The target is a PEGA domain-containing protein from an unclassified Caudoviricetes virus.

Target sequence, possibly a single domain of the protein: MLLQILPNPGGDPETFDLTFNVTDADGAVEGASVTVDNKTCTTGSAGCCTIKGVAKGEQTVVVSKTGYNDYSSSITVSANDTVSVVLTKG

Starting nanobody, numbered sequentially along the chain: EVQLVESGGGLVQAGGSLRLSCAASGSIGSIPFMGWYRQAPGKQRVVVASIDNKGNPFYSNSVKGRFTISRDNAKNTVYLQMNSLKPEDTAVYYCWLFDIDDNEYWGQGTQVTVSS

Here is the predicted structure of the unmutated complex.
């Protein structure tokens, strides 16, 4: 006896918006490149930027800027959310 | 259009306290981050503190342990409790917010003057 399980692509939102704040020990980090789900934003003068349409589920956040150690971390995306990232200088 | 209105600045002696507040009004969507910046005469505007919509704060090193940021999401209002004030804290303090569409909004600023 086989049960047919169909995907439910319309049952819950497939994507969410993530807003990032990137800082170091001295304050906000402008010009940092944030990549999630093959989408990228660049932080402005307040150290923030938003990536819209990030796929639900486990995602890797990569943040980089010249002069800083690269940042990489896993997050679980299940709602619109904020992500705070602290960079260290290389 | 979003408007930010600061209040609570003024003149205070060193060692004193002030509480700043800032209410956001207008066509406001989600507000992931709110905060406070300051600009001393002849200097660049720099972050003092910020806070995400979950209540997680960030403080610059110069104010850690002396200032406390908080926000009331229902009122779209951010607060800065400033204790143990020093003359070096003298500046115009600006309320700031960052929305989900990458727009930044700034208040007109409120003067804080700390005399010795």
């Amino acid at each position: 006896m086989l049960l047919q399980i169909l995907p439910n692509p319309g049952g819950d939102p497939e994507t969410f918006d993530l807003t990032f704040n990137v800082t170091d020990a001295d304050g906000a980090v402008e010009g940092a490149s944030v990549t999630v789900d093959n989408k990228t934003c660049t932080t402005g003068s307040a150290g923030c930027c938003t990536i819209k349409g990030v796929a639900k589920g486990e995602q890797t956040v990569v943040v980089s800027k010249t002069g800083y150690n690269d940042y990489s971390s896993s997050i679980t995306v299940s709602a619109n959310d904020t992500v705070s990232v602290v960079l260290t200088k290389g | 259009e979003v408007q930010l209105v600061e209040s609570g600045g003024g003149l205070v002696q060193a060692g004193g306290s002030l509480r700043l507040s800032c209410a956001a009004s207008g066509s406001i969507g989600s507000i992931p981050f709110m905060g406070w910046y300051r600009q001393a005469p002849g200097k660049q505007r720099v972050v003092v503190a910020s806070i995400d919509n979950k209540g997680n704060p960030f403080y610059s090193n110069s104010v850690k342990g002396r200032f406390t940021i908080s926000r009331d999401n229902a009122k779209n209002t951010v607060y800065l409790q400033m204790n143990s004030l020093k003359p070096e804290d003298t500046a115009v303090y600006y309320c700031w917010l960052f929305d989900i569409d990458d727009n930044e909004y700034w208040g007109q600023g409120t003067q804080v003057t700390v005399s010795s």

All the structures and binding effects here come from computation, not from measurement.

## Round 1: F33Q

Should F33Q be considered a gain-of-binding variant? No, it is predicted to lose a great deal of binding. The binder's F33, in CDR1, lies against target residues T19, F20, N21, C48 and T82. With glutamine there, the model finds no convincing way to seat the binder. A flexible, polar side chain is probably a poor substitute for a flat ring that spans neighboring strands.

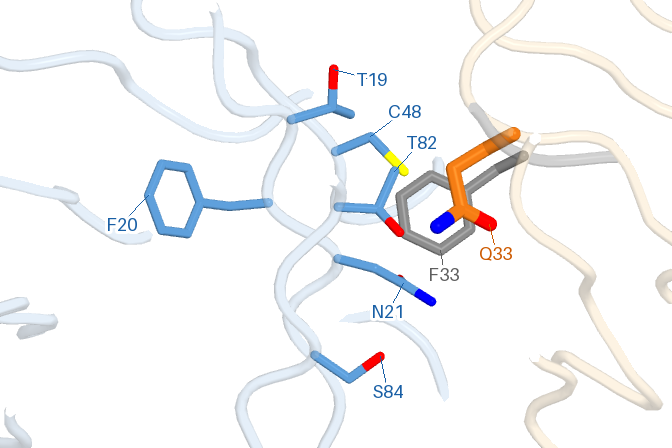
F33Q beside target T19, F20, N21, C48 and T82, with the old side chain gray, the new one orange and the target's residues blue. These views use one predicted model apiece and draw its polar contacts as dashes; the description keeps to bonds found in a majority of the models.

## Round 2: D52L

Is D52L an improvement over the running best? No, it is a large step backward in predicted binding. In CDR2, the binder's D52 rests against the target's T82 and hydrogen-bonds to it. Leucine is similar in size but its side chain cannot make that bond, which may be why the variant has no reliable placement.

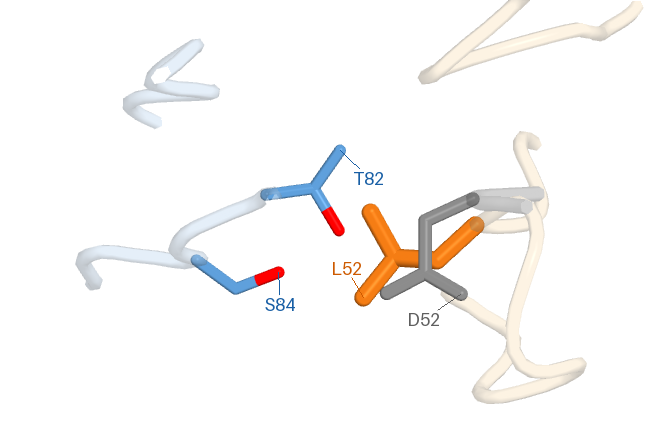
D52L with target T82 and S84.

## Round 3: D52L+F58N

Would D52L+F58N disrupt binding? Yes, predicted binding is badly disrupted, and the modelled complex is uncertain. Besides removing the hydrogen bond to target T82, this pair takes away the CDR2 ring that leans on target T23 and G27. D52L is already very costly alone, so we learn little about asparagine at 58.

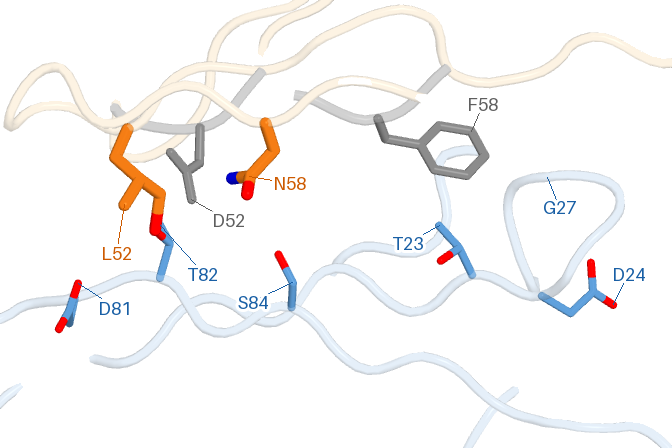
D52L+F58N with target T23, G27, T82 and S84.

## Round 4: N53Q+K54Q

In which direction does N53Q+K54Q push binding? Sharply downward, by the prediction. In CDR2, N53 only grazes the target's T82, and Q53 finds no lasting partner. K54 forms a salt bridge with target D81 and a hydrogen bond to the T82 backbone, whereas neutral Q54 manages only a hydrogen bond to T82. Losing the charge pair is a plausible cause, though neither edit is tested alone.

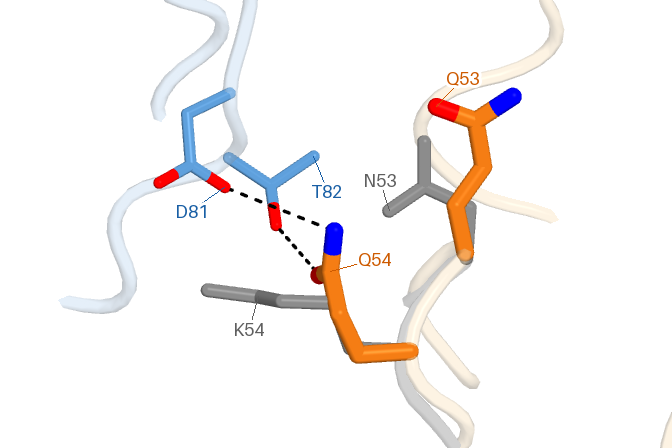
N53Q+K54Q with target D81 and T82.

## Round 5: F98H

Suppose F98H were introduced into the binder. What would happen to its binding? It is predicted to improve. The CDR3 phenylalanine covers target T19, C48 and C49, while the smaller, more polar histidine touches only C48. The contacts do not explain this gain. F98H is carried forward into the running best.

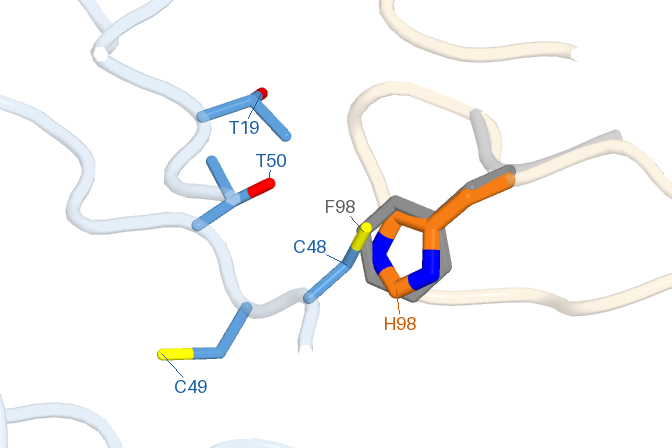
F98H with target T19, C48, C49 and T50.

## Round 6: S50K+N53F

Should S50K+N53F be considered a gain-of-binding variant? Yes, it gains predicted binding. In CDR2, the short S50 hardly reaches target N21, but lysine is long enough to hydrogen-bond to both N21 and the backbone of target A46. At 53, a glancing contact with target T82 becomes a ring lying against D81 and T82.

The surroundings shift too: the binder's F58 trades target T23 for S84, I100 meets target T50, and N61 bonds to the backbone of target A25, while F33 leaves target F20 and V47 leaves target G27. Either edit could contribute to the gain, and both are kept.

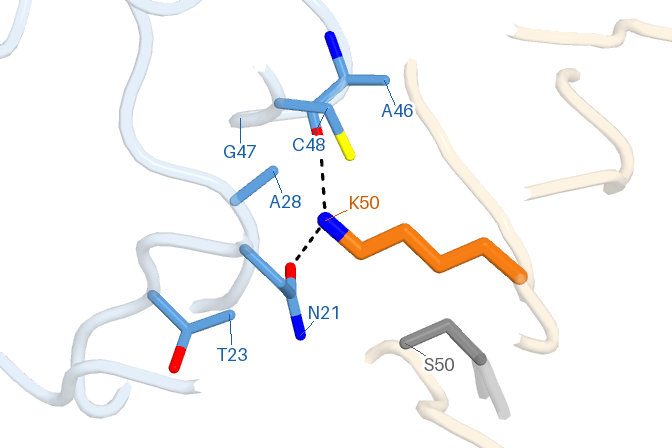
S50K with target N21, A46, G47 and C48.

## Round 7: F53L

Is F53L an improvement over the running best? No, the prediction makes it a step backward. Leucine is hydrophobic too, yet it only skims target T82 and gives up the ring's contact with D81. This suggests that the breadth of phenylalanine matters here, so F53 stays.

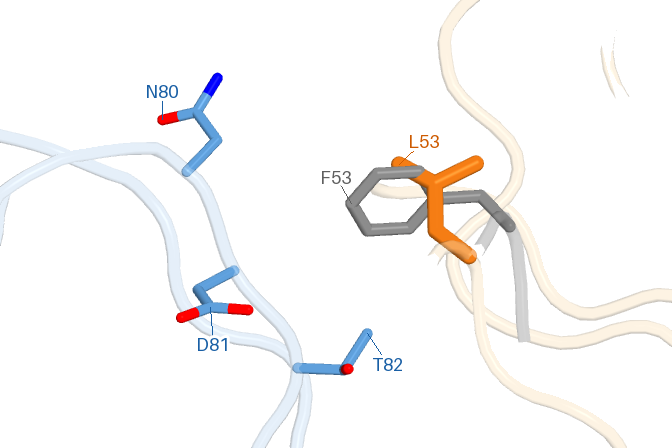
F53L with target N80, D81 and T82.

## Round 8: I100P

Would I100P disrupt binding? Yes, modelled binding weakens. I100 in CDR3 nestles against target D17 and T50, and its backbone hydrogen-bonds to T50. Proline preserves that bond but loses the packing, and the framework's Y37 also parts from target A46. The compact proline ring probably lacks isoleucine's reach, and it may constrain the loop.

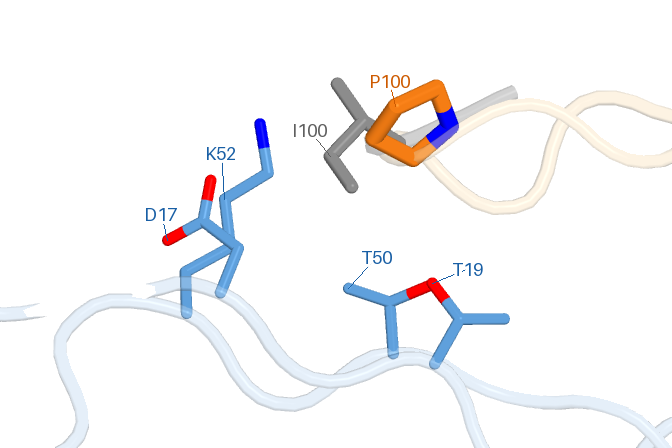
I100P with target D17, T19, T50 and K52.

## Round 9: F33Y+D102W

In which direction does F33Y+D102W push binding? Far downward in the prediction, with no trustworthy arrangement of the complex. Tyrosine adds a hydroxyl to the ring that contacts target T19, N21, C48 and T82. Bulky tryptophan replaces a CDR3 aspartate that touches target C49 and T50 and hydrogen-bonds to both the side chain and backbone of T50. Crowding at either site is possible, but the two edits cannot be separated.

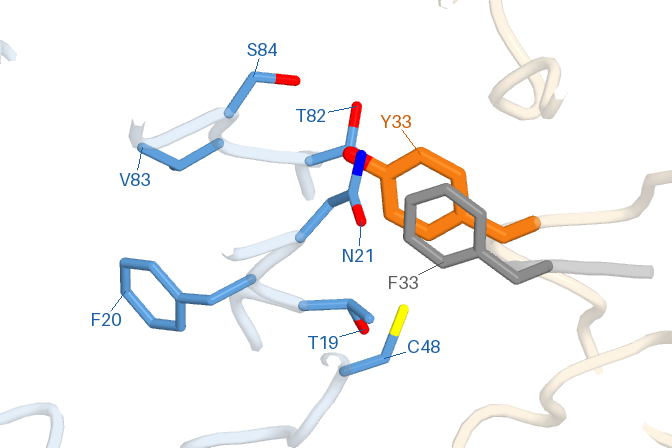
F33Y with target T19, N21, C48 and T82.

## Round 10: D52E+F58Y

Suppose the binder carried D52E+F58Y. What would happen to its binding? It would be expected to weaken greatly. E52 keeps aspartate's hydrogen bond and packing with target T82. Y58 loses phenylalanine's contact with target N21 but stays against S84 and adds a hydrogen bond to it, while the binder's Y37 comes away from target A46.

These modest changes do not account for so large a drop. The longer glutamate might nudge the binder out of position, but either edit could be responsible.

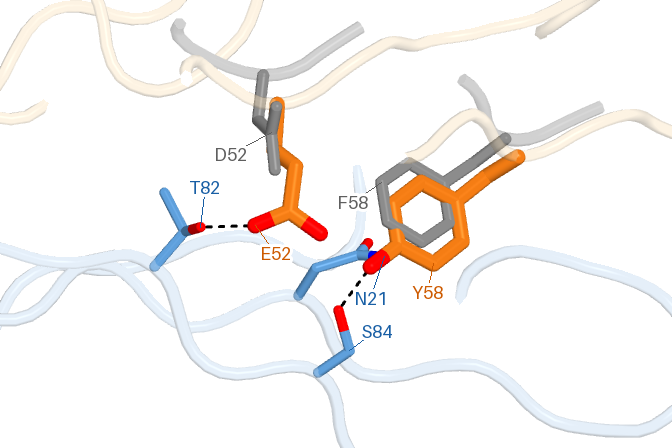
D52E+F58Y with target N21, T82 and S84.

## Round 11: D99T

Should D99T be considered a gain-of-binding variant? No, it is predicted to be about neutral. Aspartate and threonine alike only brush the target's T50 from this CDR3 position, although the neighboring I100 loses its packing against T50. The charge at 99 seems to matter little, and the running best keeps D99.

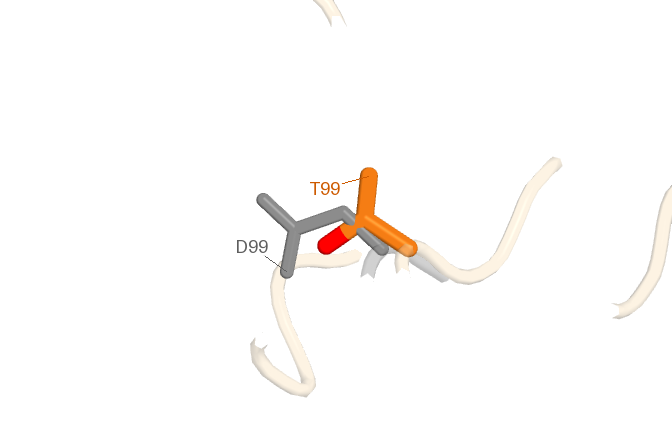
D99T, with no target residue close enough to be drawn.

## Round 12: D52V+I100Y

Is D52V+I100Y an improvement over the running best? No, predicted binding falls far behind, and the binder's position is unresolved. Valine cannot reproduce aspartate's hydrogen bond to target T82, and tyrosine puts a large ring where isoleucine fits against target D17 and T50. The result echoes D52L, so it is no verdict on tyrosine alone.

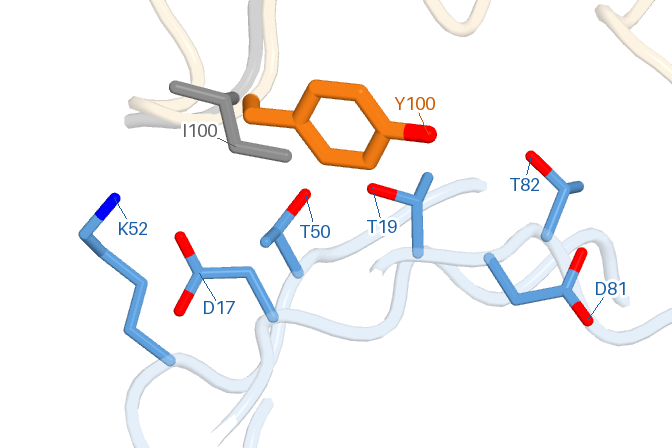
I100Y with target D17, T19, T50 and K52.

## Round 13: F33L

Would F33L disrupt binding? Yes, severely, according to the model. Leucine still meets target N21 and C48 but no longer reaches T19 or T82, and the binder's F58 moves from target S84 to T23. Taken with F33Q, this suggests that position 33 needs the width of a ring to bridge the strands, and that being hydrophobic is not enough.

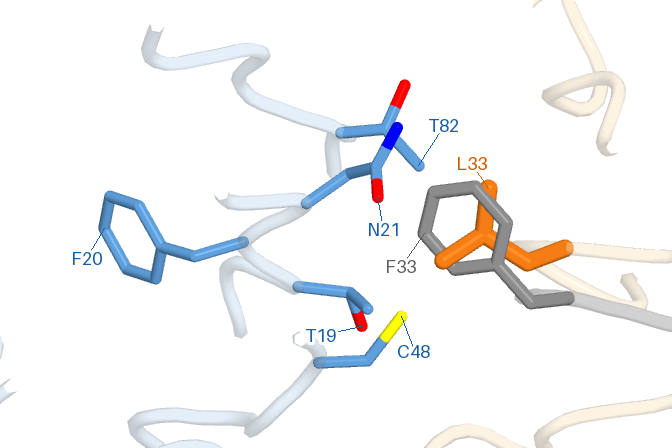
F33L with target T19, N21, C48 and T82.

## Round 14: F33L+D102Y

In which direction does F33L+D102Y push binding? Steeply downward in the prediction, and no dependable complex emerges. The binder gives up both its central CDR1 ring and the aspartate that hydrogen-bonds to target T50. Since F33L causes a large loss by itself, tyrosine's effect is unclear, except that it offers no rescue.

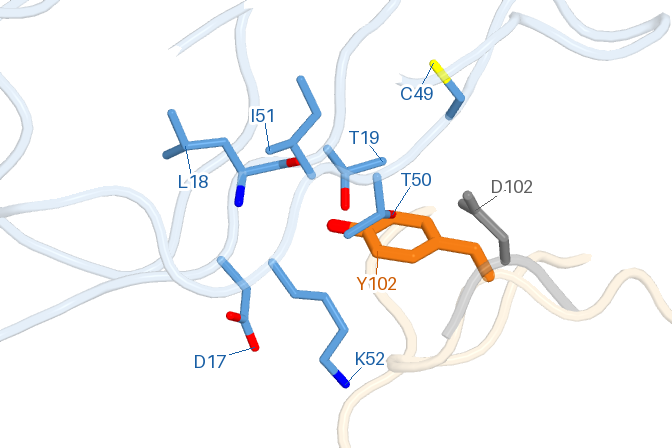
D102Y near target C49, T50 and K52, with the variant laid onto the earlier design's pose.

## Round 15: D52M+F58N

Suppose D52M+F58N were introduced. What would happen to binding? It is predicted to become much weaker, with no settled fit to the target. Methionine is a poor replacement for a hydrogen-bond partner of target T82, and asparagine offers less surface than the ring that lies against target N21 and S84. Every variant lacking D52 so far has fared badly, though only D52L isolates that position.

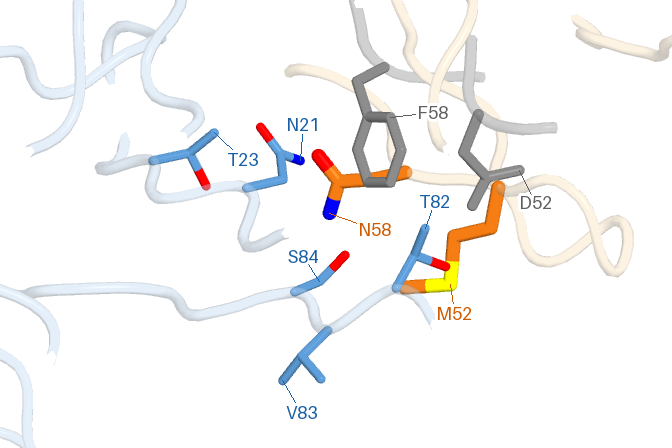
D52M+F58N with target N21, T23, T82 and S84.

## Round 16: D101S+D102I

Should D101S+D102I be considered a gain-of-binding variant? No, it suffers a large predicted loss. In CDR3, D101 forms a salt bridge with the target's K52, and serine makes no persistent contact in its place. I102 still touches target T50 but loses aspartate's hydrogen bonds and its contact with C49.

The binder's I100 also lets go of T50, while H98 picks up a hydrogen bond to it. Stripping polar anchors from this loop probably explains the drop, though each edit's share is unknown.

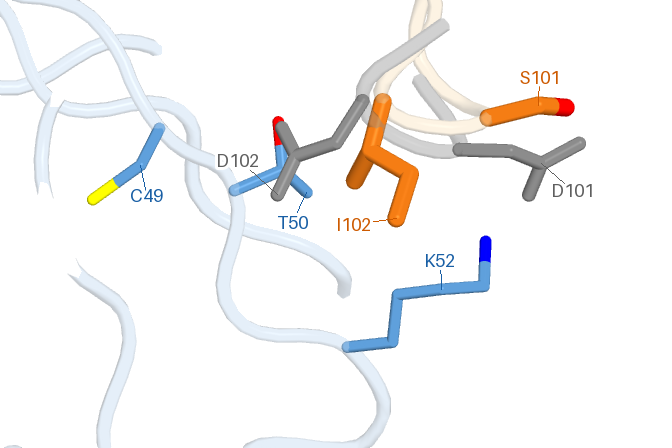
D101S+D102I with target C49, T50 and K52.

## Round 17: H98F+D102N

Is H98F+D102N an improvement over the running best? Yes, it is a predicted improvement. Restoring phenylalanine at 98 extends contact from target C48 alone to T19, C48 and C49. N102 stays against target T50 and bonded to its backbone, but drops the other hydrogen bond to T50 and the contact with C49. The backbone bond from the binder's I100 to T50 goes too.

Both edits are carried forward. This undoes round 5, so the preference at 98 may depend on other edits made since then.

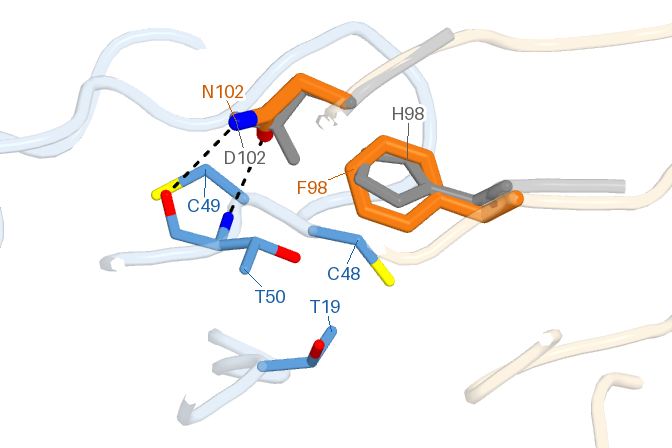
H98F+D102N with target T19, C48, C49 and T50.

## Round 18: N102D

Would N102D disrupt binding? No, predicted binding looks undisturbed. Aspartate recovers its contact with target C49 and the extra hydrogen bond to T50, and I100 regains its backbone bond, but the binder's Y37 loses its packing and hydrogen bond with target A46.

With the two residues on par at 102, the gain in round 17 most likely comes from F98. The running best keeps N102.

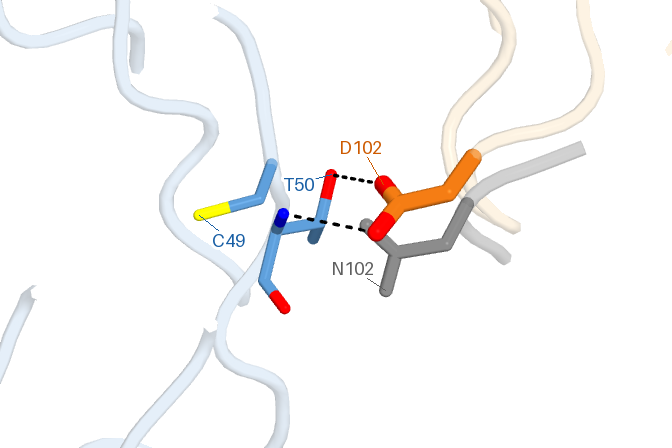
N102D with target C49 and T50.

## Round 19: F58W

In which direction does F58W push binding? Upward, the model says. In the running best, F58 makes only faint contact with target N21 and S84. Tryptophan settles against target T23 and the loop residue G27, where the starting design's F58 sat. Its larger ring probably suits the shallow surface that a glycine leaves exposed, and the edit is kept.

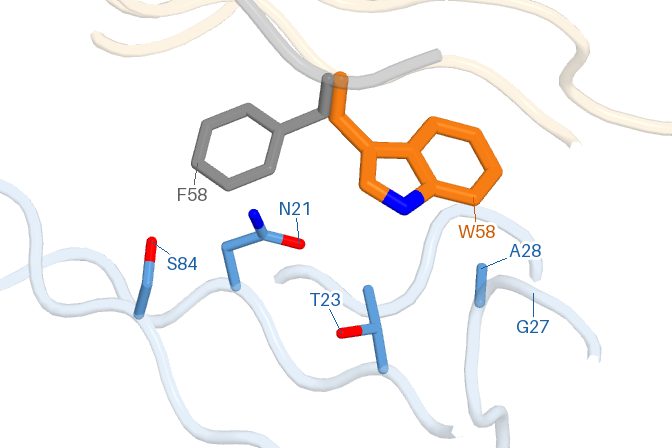
F58W with target N21, T23, G27 and S84.

## What this target wants from a binder

The best design overall carries S50K+N53F+F58W+D102N. Its predicted binding is far better than that of the start, and its interface is modelled with confidence.

Final sequence: EVQLVESGGGLVQAGGSLRLSCAASGSIGSIPFMGWYRQAPGKQRVVVAKIDFKGNPWYSNSVKGRFTISRDNAKNTVYLQMNSLKPEDTAVYYCWLFDIDNNEYWGQGTQVTVSS

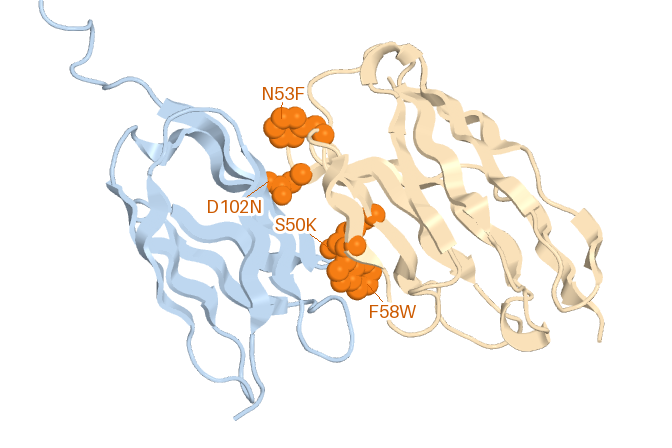
The whole final complex, with the target pale blue, the binder pale orange and the side chains that differ from the start as orange spheres.

The predictions favor aromatic rings laid across the target's strands. The binder's F33 is the clearest case, spanning target T19, N21, C48 and T82. F53 covers target D81 and T82, and W58 covers T23 and G27. F98 lies over target T19, C48 and C49, although histidine does better there in the starting background.

Around the rings, they favor well-placed polar groups. The binder's D52 hydrogen-bonds to target T82, and either asparagine or aspartate at 102 bonds to the backbone of target T50. The long K50 reaches target N21 and the A46 backbone. Opposite charges pair binder K54 with target D81, and binder D101 with target K52. The evidence for K50, K54 and D101 comes only from paired edits.

Isoleucine suits position 100, against target D17 and T50, while position 99 tolerates threonine. The framework joins in too, with Y37 hydrogen-bonding to target S45 and A46, and N61 to the backbone of target A25, though neither is edited here.

The predictions argue against trading the ring at 33 for leucine or glutamine, the ring at 53 for leucine, or I100 for proline. They also discourage replacing D52, and no variant that removes a salt bridge or puts a hydrophobic side chain at 102 fares well, though other edits may share the blame.